Mutating a minibinder against a DUF2017 domain-containing protein

The target is a DUF2017 domain-containing protein from Microbacterium.

Target sequence: MNDRIVLVPLARLEGRHLAGLVDEFVALLTDTASDANDPGLDRLTPEAYPDDAEASAEFSRATADDLLDRRAADARTVRAALQRFVDGEGEGEDLDPLDVVIDERELDAWLRTLTALRLVIATRLSVADGVDPHDHEDPRFGVYDWLGYRLDGLIEAADARDL

Starting binder sequence: MKEEKNLNELIRDLRLYKIEVEEYVDVFLDKIKDPELRQELRDKLYHYVDVFFARLRKLAKEGKIDPESVVSAFQKLLEKVFELVKKAA

Modelled complex:
């Protein structure tokens, strides 16, 4: 009863690809040489105090480093669950399914991580000026949509958990 | 069809905003050293957040709120949470 899990079948190549994306995201969050003003990271949530720059700055100072640490911890939780795809666990070809095993207590880490990945991708796509992630056949657009599809399933699981 | 997609996206956004507010609550509460006060505030703030987002979900399903209003409501909620925690610290 209290050890509930969620099984998410992924193609083996999908799991390896996602693990790589999460690795890149962890590097982005922890790289001391990276620009802390990465537009994708700054847009994970709407800014508090949109009409008061001093209050907005105070809010940001109170939260920013702790949020980055928490996002990195979330991403590492997600990455750990994907290790079986990197190790080539069991037998299978790239299109064969392998389950991600997700503890229900870790669902929020998954939701935050996949949301952040989508935002980073969307921001990078919009740097190409006026690109709508939904309206193009760009391969990056395909990853963006795929993450959205996976998020919808995880949201259903989180809603079921909370009943 | 297009209206259903917009509603589904709004419901997704509300769910994701809720977990983001809860993250901010936890970040703020970690700064409170008294464990009894921290737990009491956590319980009250999480309950307030639950009620707040349940109301927004209801309004969204009834077609009575738009994405701009959701963003504004989210920003005001963050501000209120921050002010309450500052008073408690």
């Amino acid at each position: 009863m209290n050890d509930r899990i969620v099984l998410v079948p992924l193609a083996r190549l999908e799991g390896r690809h996602l693990a790589g994306l999460v690795d890149e995201f962890v590097a982005l969050l922890t790289d001391t040489a990276s620009d802390a003003n990465d537009p994708g990271l700054d847009r994970l949530t709407p800014e508090a105090y949109p009409d008061d720059a001093e209050a907005s700055a105070e809010f940001s100072r109170a939260t920013a480093d702790d949020l980055l640490d928490r996002r990195a911890a979330d991403a590492r939780t997600v990455r750990a669950a994907l290790q079986r795809f990197v190790d080539g666990e069991g037998e299978g070809e790239d299109l064969d399914p392998l389950d991600v095993v997700i503890d229900e207590r870790e669902l929020d880490a998954w939701l935050r991580t996949l949301t952040a990945l989508r935002l980073v991708i969307a921001t990078r796509l919009s740097v190409a000026d006026g690109v709508d992630p939904h309206d193009h056949e760009d391969p990056r657009f395909g990853v963006y949509d795929w993450l959205g599809y996976r998020l919808d399933g995880l949201i259903e699981a989180a809603d079921a958990r909370d009943l | 069809m297009k209206e259903e997609k917009n509603l589904n996206e709004l419901i997704r956004d509300l769910r994701l905003y809720k977990i983001e507010v809860e993250e901010y609550v936890d970040v703020f509460l970690d700064k409170i050293k008294d464990p009894e006060l921290r737990q009491e505030l956590r319980d009250k703030l999480y309950h307030y957040v639950d009620v707040f987002f349940a109301r927004l979900r209801k309004l969204a399903k009834e077609g009575k709120i738009d994405p701009e209003s959701v963003v504004s409501a989210f920003q005001k909620l963050l501000e209120k949470v921050f002010e309450l925690v500052k008073k408690a610290a």

All structures and binding effects described here are computed, and none is measured.

Does I19->L + F28->Y leave the binder's predicted binding unchanged?

Prediction: No, binding drops sharply. In the binder's first helix, I19 rests against target L111 and R112, and F28 against target F59 and T63. The mutant cannot be placed reliably on the target, so the effects of reshaping one side chain and adding a hydroxyl to the other are unknown. The starting design remains the parent sequence.

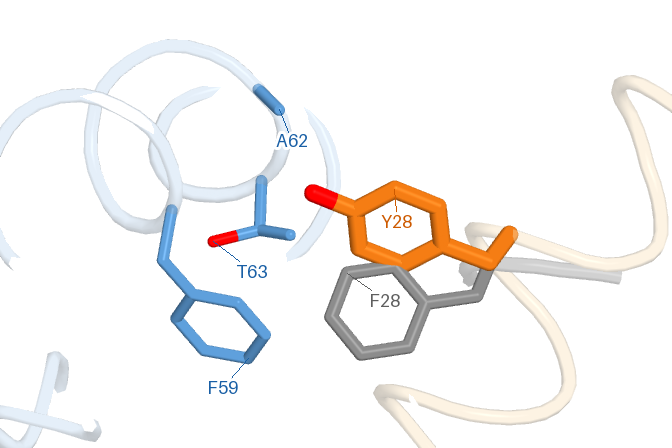
F28->Y near target F59, A62 and T63, with the old side chain gray, the new one orange and target residues blue. The close-ups each come from a single predicted structure, whose polar contacts are dashed; a bond that most other predictions lack is treated as absent in the text.

Is it correct to say that E23->Q + V27->I outperforms the parent sequence in predicted binding?

Prediction: Correct, it does. Binder E23, in the first helix, forms salt bridges with target R70 and R112 but lies near the negative D74. Neutral glutamine still touches both arginines and adds target L67. One turn along, isoleucine keeps valine's contacts with target T63, D66, L67 and R70. Less repulsion and fuller packing may both help, though their contributions cannot be separated. This mutant becomes the parent sequence.

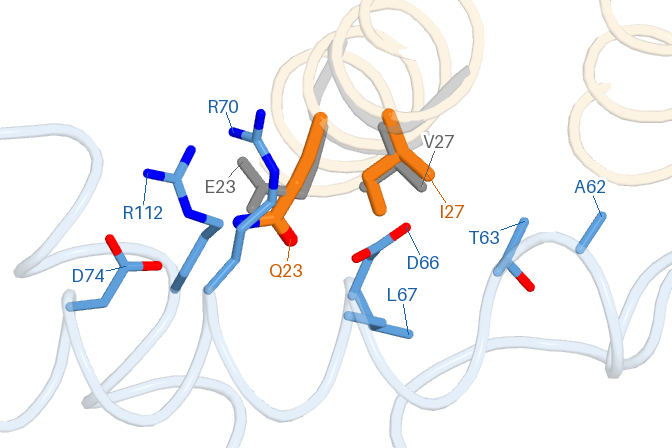
E23->Q + V27->I near target T63, D66, L67, R70, D74 and R112.

Suppose we introduce I19->V + L78->M. What happens to predicted binding?

Prediction: Binding decreases greatly. Valine keeps the contacts with target L111 and R112, and methionine, in the binder's third helix, still meets target F59. Neighboring binder E79 loses its hydrogen bond to the backbone of target Y49, but the contacts hardly explain so large a drop. Neither mutation is kept.

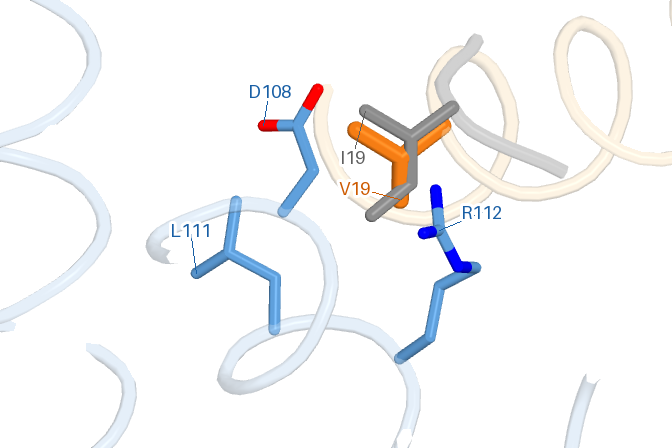
I19->V near target D108, L111 and R112.

Is I27->V + Q75->F expected to keep, gain or lose binding?

Prediction: It is likely to lose a great deal. Valine retains isoleucine's partners. Binder Q75, in the third helix, touches target P46 and P50 and hydrogen bonds to the backbone of E47. Phenylalanine cannot make that bond and leans on target R43 and P46. The binder shifts, separating its Y24 from target T63 and its F74 from target P46, so the ring may fit this loop poorly. The parent sequence stands.

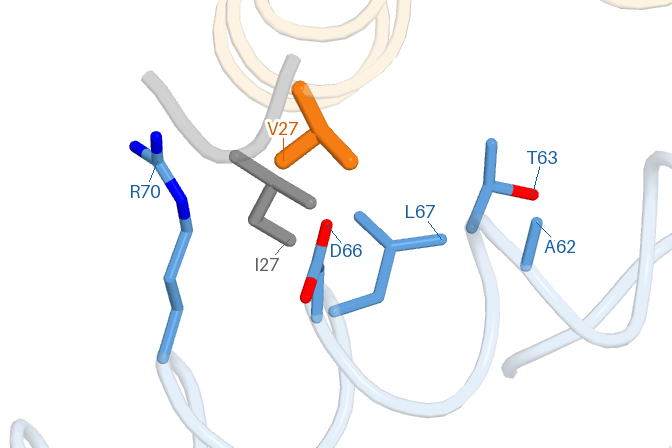
I27->V near target T63, D66, L67 and R70.

What impact does R12->Y + K31->W have on predicted binding strength?

Prediction: Binding strength decreases. At opposite ends of the first helix's contact face, binder R12 and K31 form salt bridges with target D152 and D66. Both vanish, as does K31's hydrogen bond to the target A62 backbone. Tyrosine lies against target L151 and I155, and tryptophan against A62, while binder L16 loses target I155. The new packing apparently cannot replace the charge pairs, and both mutations are dropped.

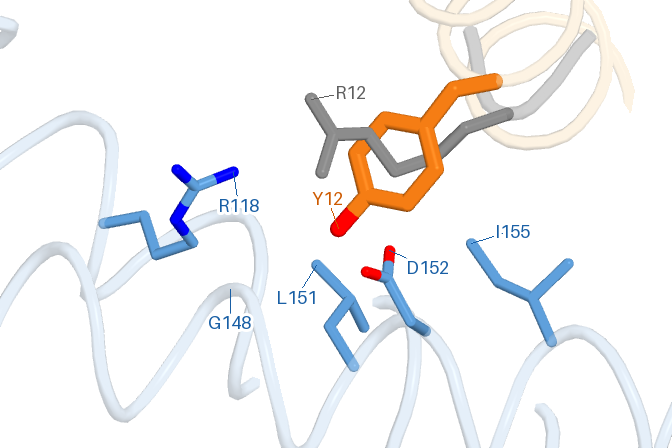
R12->Y near target R118, L151, D152 and I155.

Does R15->Q + I27->E + F28->W + F82->L leave predicted binding unchanged?

Prediction: No, binding falls steeply, and no dependable bound structure emerges. Glutamine lacks the charge that pairs binder R15 with target D159 and D162. Glutamate brings negative charge beside target D66, and both phenylalanines touching target F59 change size. Any of these could contribute, and none is kept.

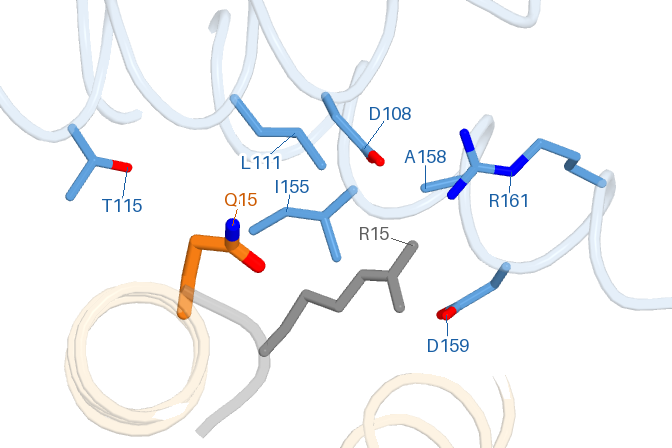
R15->Q near target D108, I155, D159 and R161.

Is it correct that K31->R + Q75->H is predicted to outperform the parent sequence?

Prediction: Incorrect, it underperforms badly. Arginine preserves lysine's bonds to target D66 and the A62 backbone. Histidine retains the hydrogen bond to target E47 and the contact with P50, though not P46, and binder E79 loses its bond to target Y49. These modest changes leave the size of the loss unexplained. The parent sequence stays.

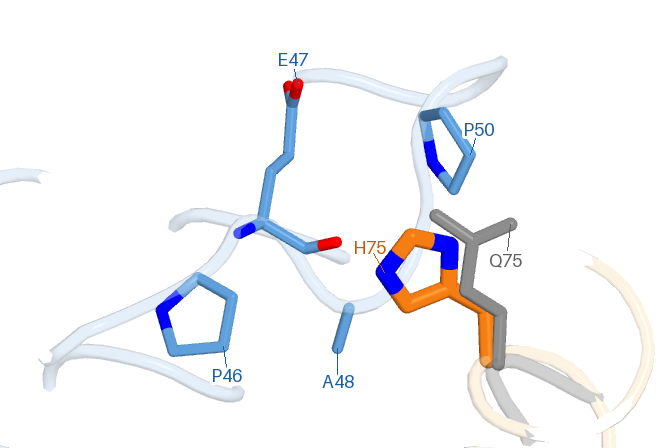
Q75->H near target P46, E47 and P50.

If we introduce L78->F + E79->K, what happens to predicted binding?

Prediction: Binding decreases. In the binder's third helix, leucine sits against target F59, whereas the larger phenylalanine only grazes it. Lysine still touches target Y49 but lacks glutamate's hydrogen bond to its backbone. Looser packing, the missing bond or both may be responsible. The pair is discarded.

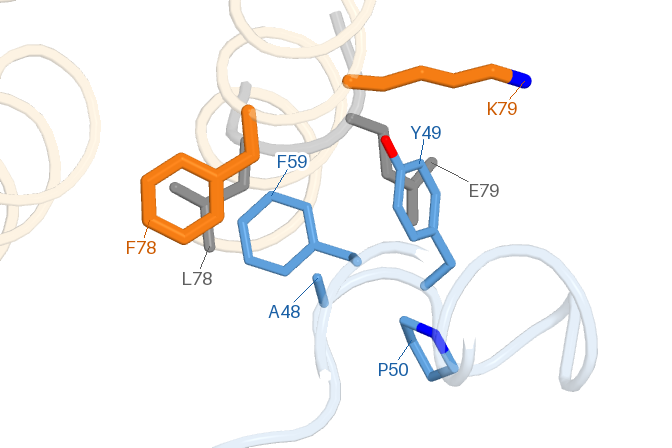
L78->F + E79->K near target A48, Y49, P50 and F59.

Should we expect R12->W + E20->R + K31->R + K86->H to keep, gain or lose binding?

Prediction: A heavy loss is likely, and the mutant's position on the target is uncertain. Binder R12 and K86 give up the charges that pair with target D152 and E58. Binder E20, midway along the first helix, turns positive where it had paired with target R71. Mismatched charges are a plausible cause, and the parent sequence is retained.

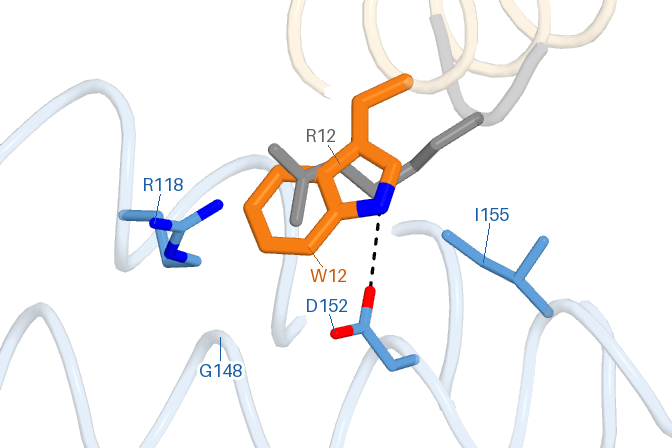
R12->W near target R118, D152 and I155.

How does E20->G + Q23->Y + K31->W + Q75->W affect predicted binding strength?

Prediction: Binding strength decreases greatly, with no trustworthy model of the complex. Glycine removes the charge facing target R71 and may weaken the binder's helix. Bulky rings replace flexible side chains beside target R70, D66 and P46, which could cause crowding. Nothing is carried forward.

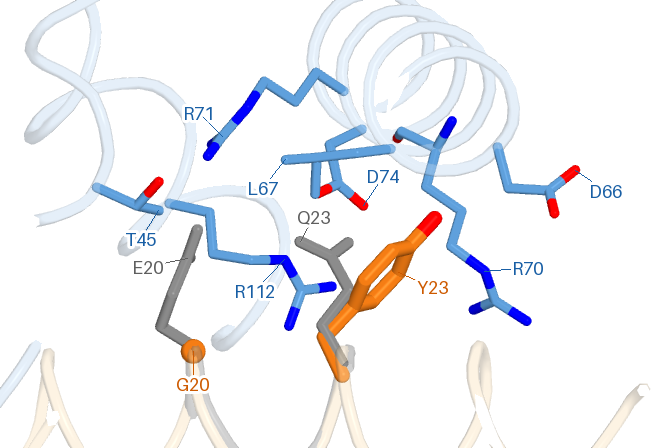
Q23->Y + E20->G, laid onto the earlier design's pose, near target L67, R70, R71 and R112.

Does L16->V + E20->N + Y24->Q + I27->H leave predicted binding unchanged?

Prediction: No, binding goes far down, and the binder finds no convincing placement. Binder Y24 hydrogen bonds to target T45 and covers F59, T63 and L67, sharing the last two with binder I27. Polar replacements probably suit this largely hydrophobic patch poorly. The mutant also shortens binder L16, beside target I155, and removes the charge facing target R71. It is set aside.

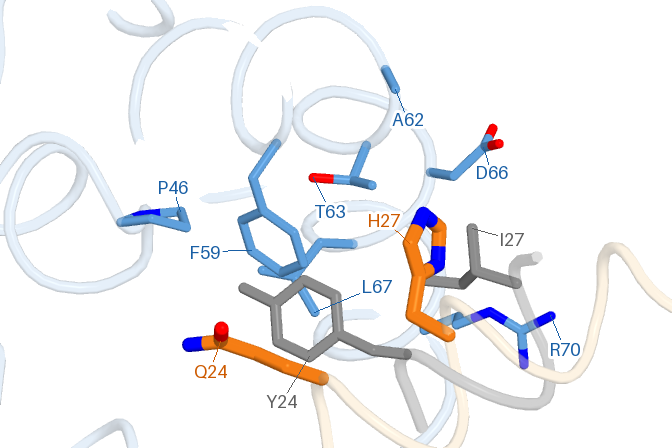
I27->H + Y24->Q near target F59, T63, L67 and R70.

Is it correct to expect R15->W + Y24->N + I27->D + F82->M to outperform the parent sequence?

Prediction: Incorrect, it does far worse, and its binding arrangement is unresolved. Tryptophan cannot reproduce binder R15's salt bridges, and asparagine and aspartate offer target L67 little hydrophobic surface. Methionine replaces a ring nestled among target Y49, E58, F59 and A62. No single mutation can be blamed, and the parent sequence holds.

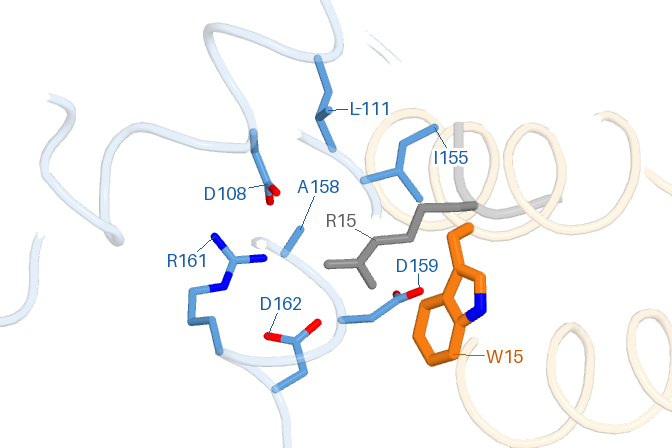
R15->W, laid onto the earlier design's pose, near target I155, D159, R161 and D162.

Suppose we introduce L16->V + I19->A + Q75->L + E79->R. What happens to predicted binding?

Prediction: Binding increases. In the binder's first helix, V16 meets target T115 instead of I155. A19 trades target L111 for D108, stays against R112 and hydrogen bonds to it through the binder backbone. In the third helix, L75 keeps target P50 but gives up P46 and the bond to E47. R79 touches target A48 and Y49, hydrogen bonding to the backbone of A48 rather than Y49.

Elsewhere, binder R15 switches its salt bridge from target D159 to D108 and bonds to the L163 backbone, binder D26 pairs with target R70, and binder F74 loosens from target P46. Smaller side chains may let the first helix settle differently, but the credit belongs to the whole set. This mutant becomes the parent sequence.

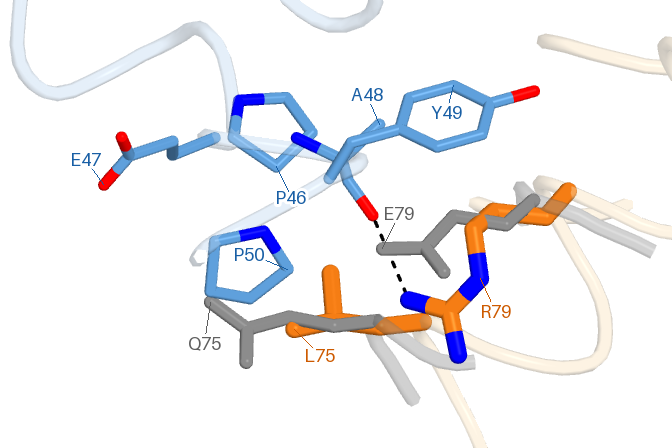
E79->R + Q75->L near target P46, E47, A48, Y49 and P50.

Is K18->D + E20->D + Y24->I + F74->M expected to keep, gain or lose binding?

Prediction: It is likely to lose much of it, and no reliable complex is found. Binder K18 and F74 only brush target L163 and P46, so the other changes look more suspect. Aspartate at 20 may be too short to pair with target R71, and isoleucine at 24 may not span target P46, F59, T63 and L67 as tyrosine does. The mutations are dropped.

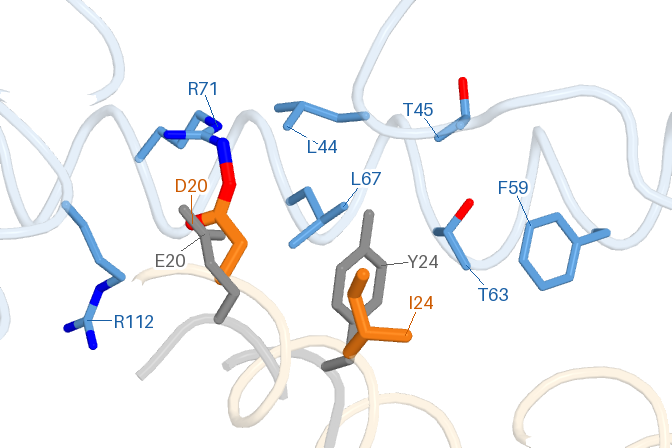
Y24->I + E20->D near target F59, T63, L67, R71 and R112.

What is the impact of E20->L + Y24->D on predicted binding strength?

Prediction: Binding strength decreases sharply, and the mutant cannot be positioned with any certainty. Leucine cannot form a salt bridge with target R71, and aspartate replaces the ring beside target F59 and L67 with a charge. Either could be costly, and the parent sequence remains.

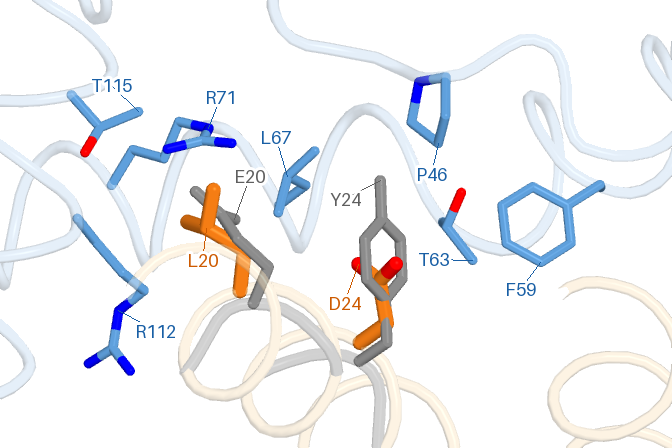
Y24->D + E20->L, laid onto the earlier design's pose, near target F59, L67, R71 and R112.

Does Y24->W + D30->P leave predicted binding unchanged?

Prediction: No, binding goes down. Tryptophan keeps tyrosine's partners, but proline loses binder D30's salt bridge with target R70 and may distort the first helix. Binder R15 and K18 gain salt bridges with target D162, while binder R15, A19 and Q23 lose their respective contacts with target L163, R112 and L67. Proline is the likelier cause, though this is not isolated. Neither mutation is kept.

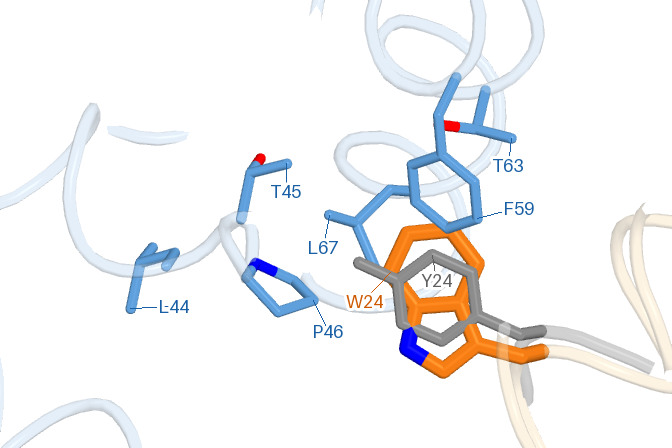
Y24->W near target P46, F59, T63 and L67.

Is it correct that R12->H + E20->Q + Q23->V + D30->S is predicted to outperform the parent sequence?

Prediction: Incorrect, it underperforms by a wide margin. Histidine reduces the salt bridge with target D152 to a hydrogen bond. Q20 and S30 merely skim their former charge partners, target R71 and R70, and V23 loses target L67 and a hydrogen bond to D74. Binder D26 also loses its pairing with target R70. New salt bridges from binder R15 to target D159 and D162 apparently cannot compensate. The parent sequence stands.

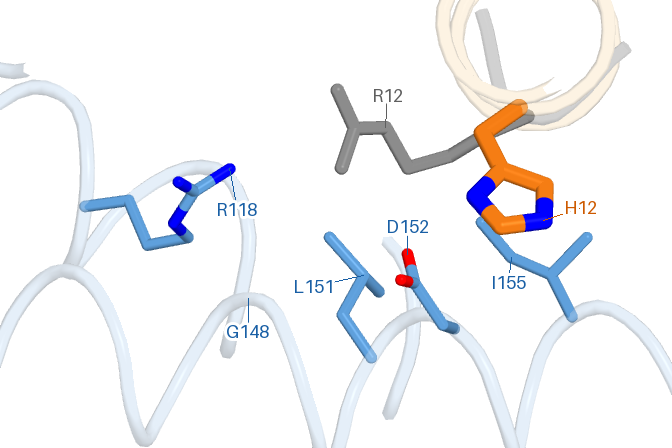
R12->H near target R118, L151, D152 and I155.

The best design carries L16->V + I19->A + E23->Q + V27->I + Q75->L + E79->R. It is predicted to bind far better than the starting design, with a confidently modelled interface.

Final binder sequence: MKEEKNLNELIRDLRVYKAEVEQYVDIFLDKIKDPELRQELRDKLYHYVDVFFARLRKLAKEGKIDPESVVSAFLKLLRKVFELVKKAA

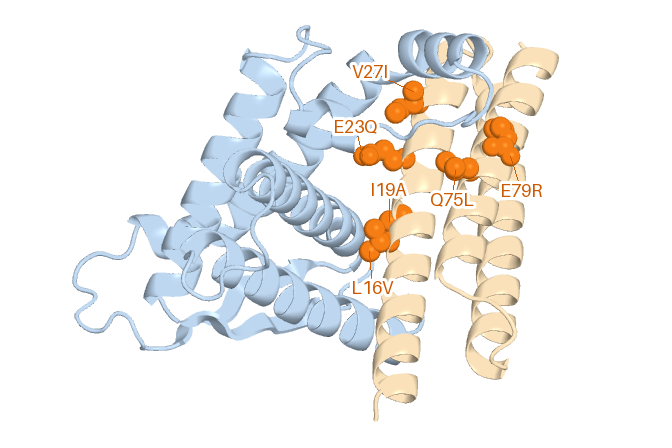
The final complex, with the target pale blue, the binder pale orange and side chains that differ from the start as orange spheres.

The predictions favor a hydrophobic center, with binder Y24, I27, F28, L78 and F82 covering the patch around target F59, T63 and L67. Around it they favor matched charges: binder E20 facing target R71, binder D26 and D30 facing target R70, and binder R12, R15, K31 and K86 facing target D152, D108, D66 and E58, respectively.

The favored combinations also have small residues at binder positions 16 and 19, neutral glutamine at 23, and leucine at 75 with arginine at 79 against the target's loop from A48 to P50. Since mutations always come in groups, each preference is an inference. The predictions argue against small polar or charged residues at 24 and 27, rings at 75, proline at 30, and replacing E20 or R12.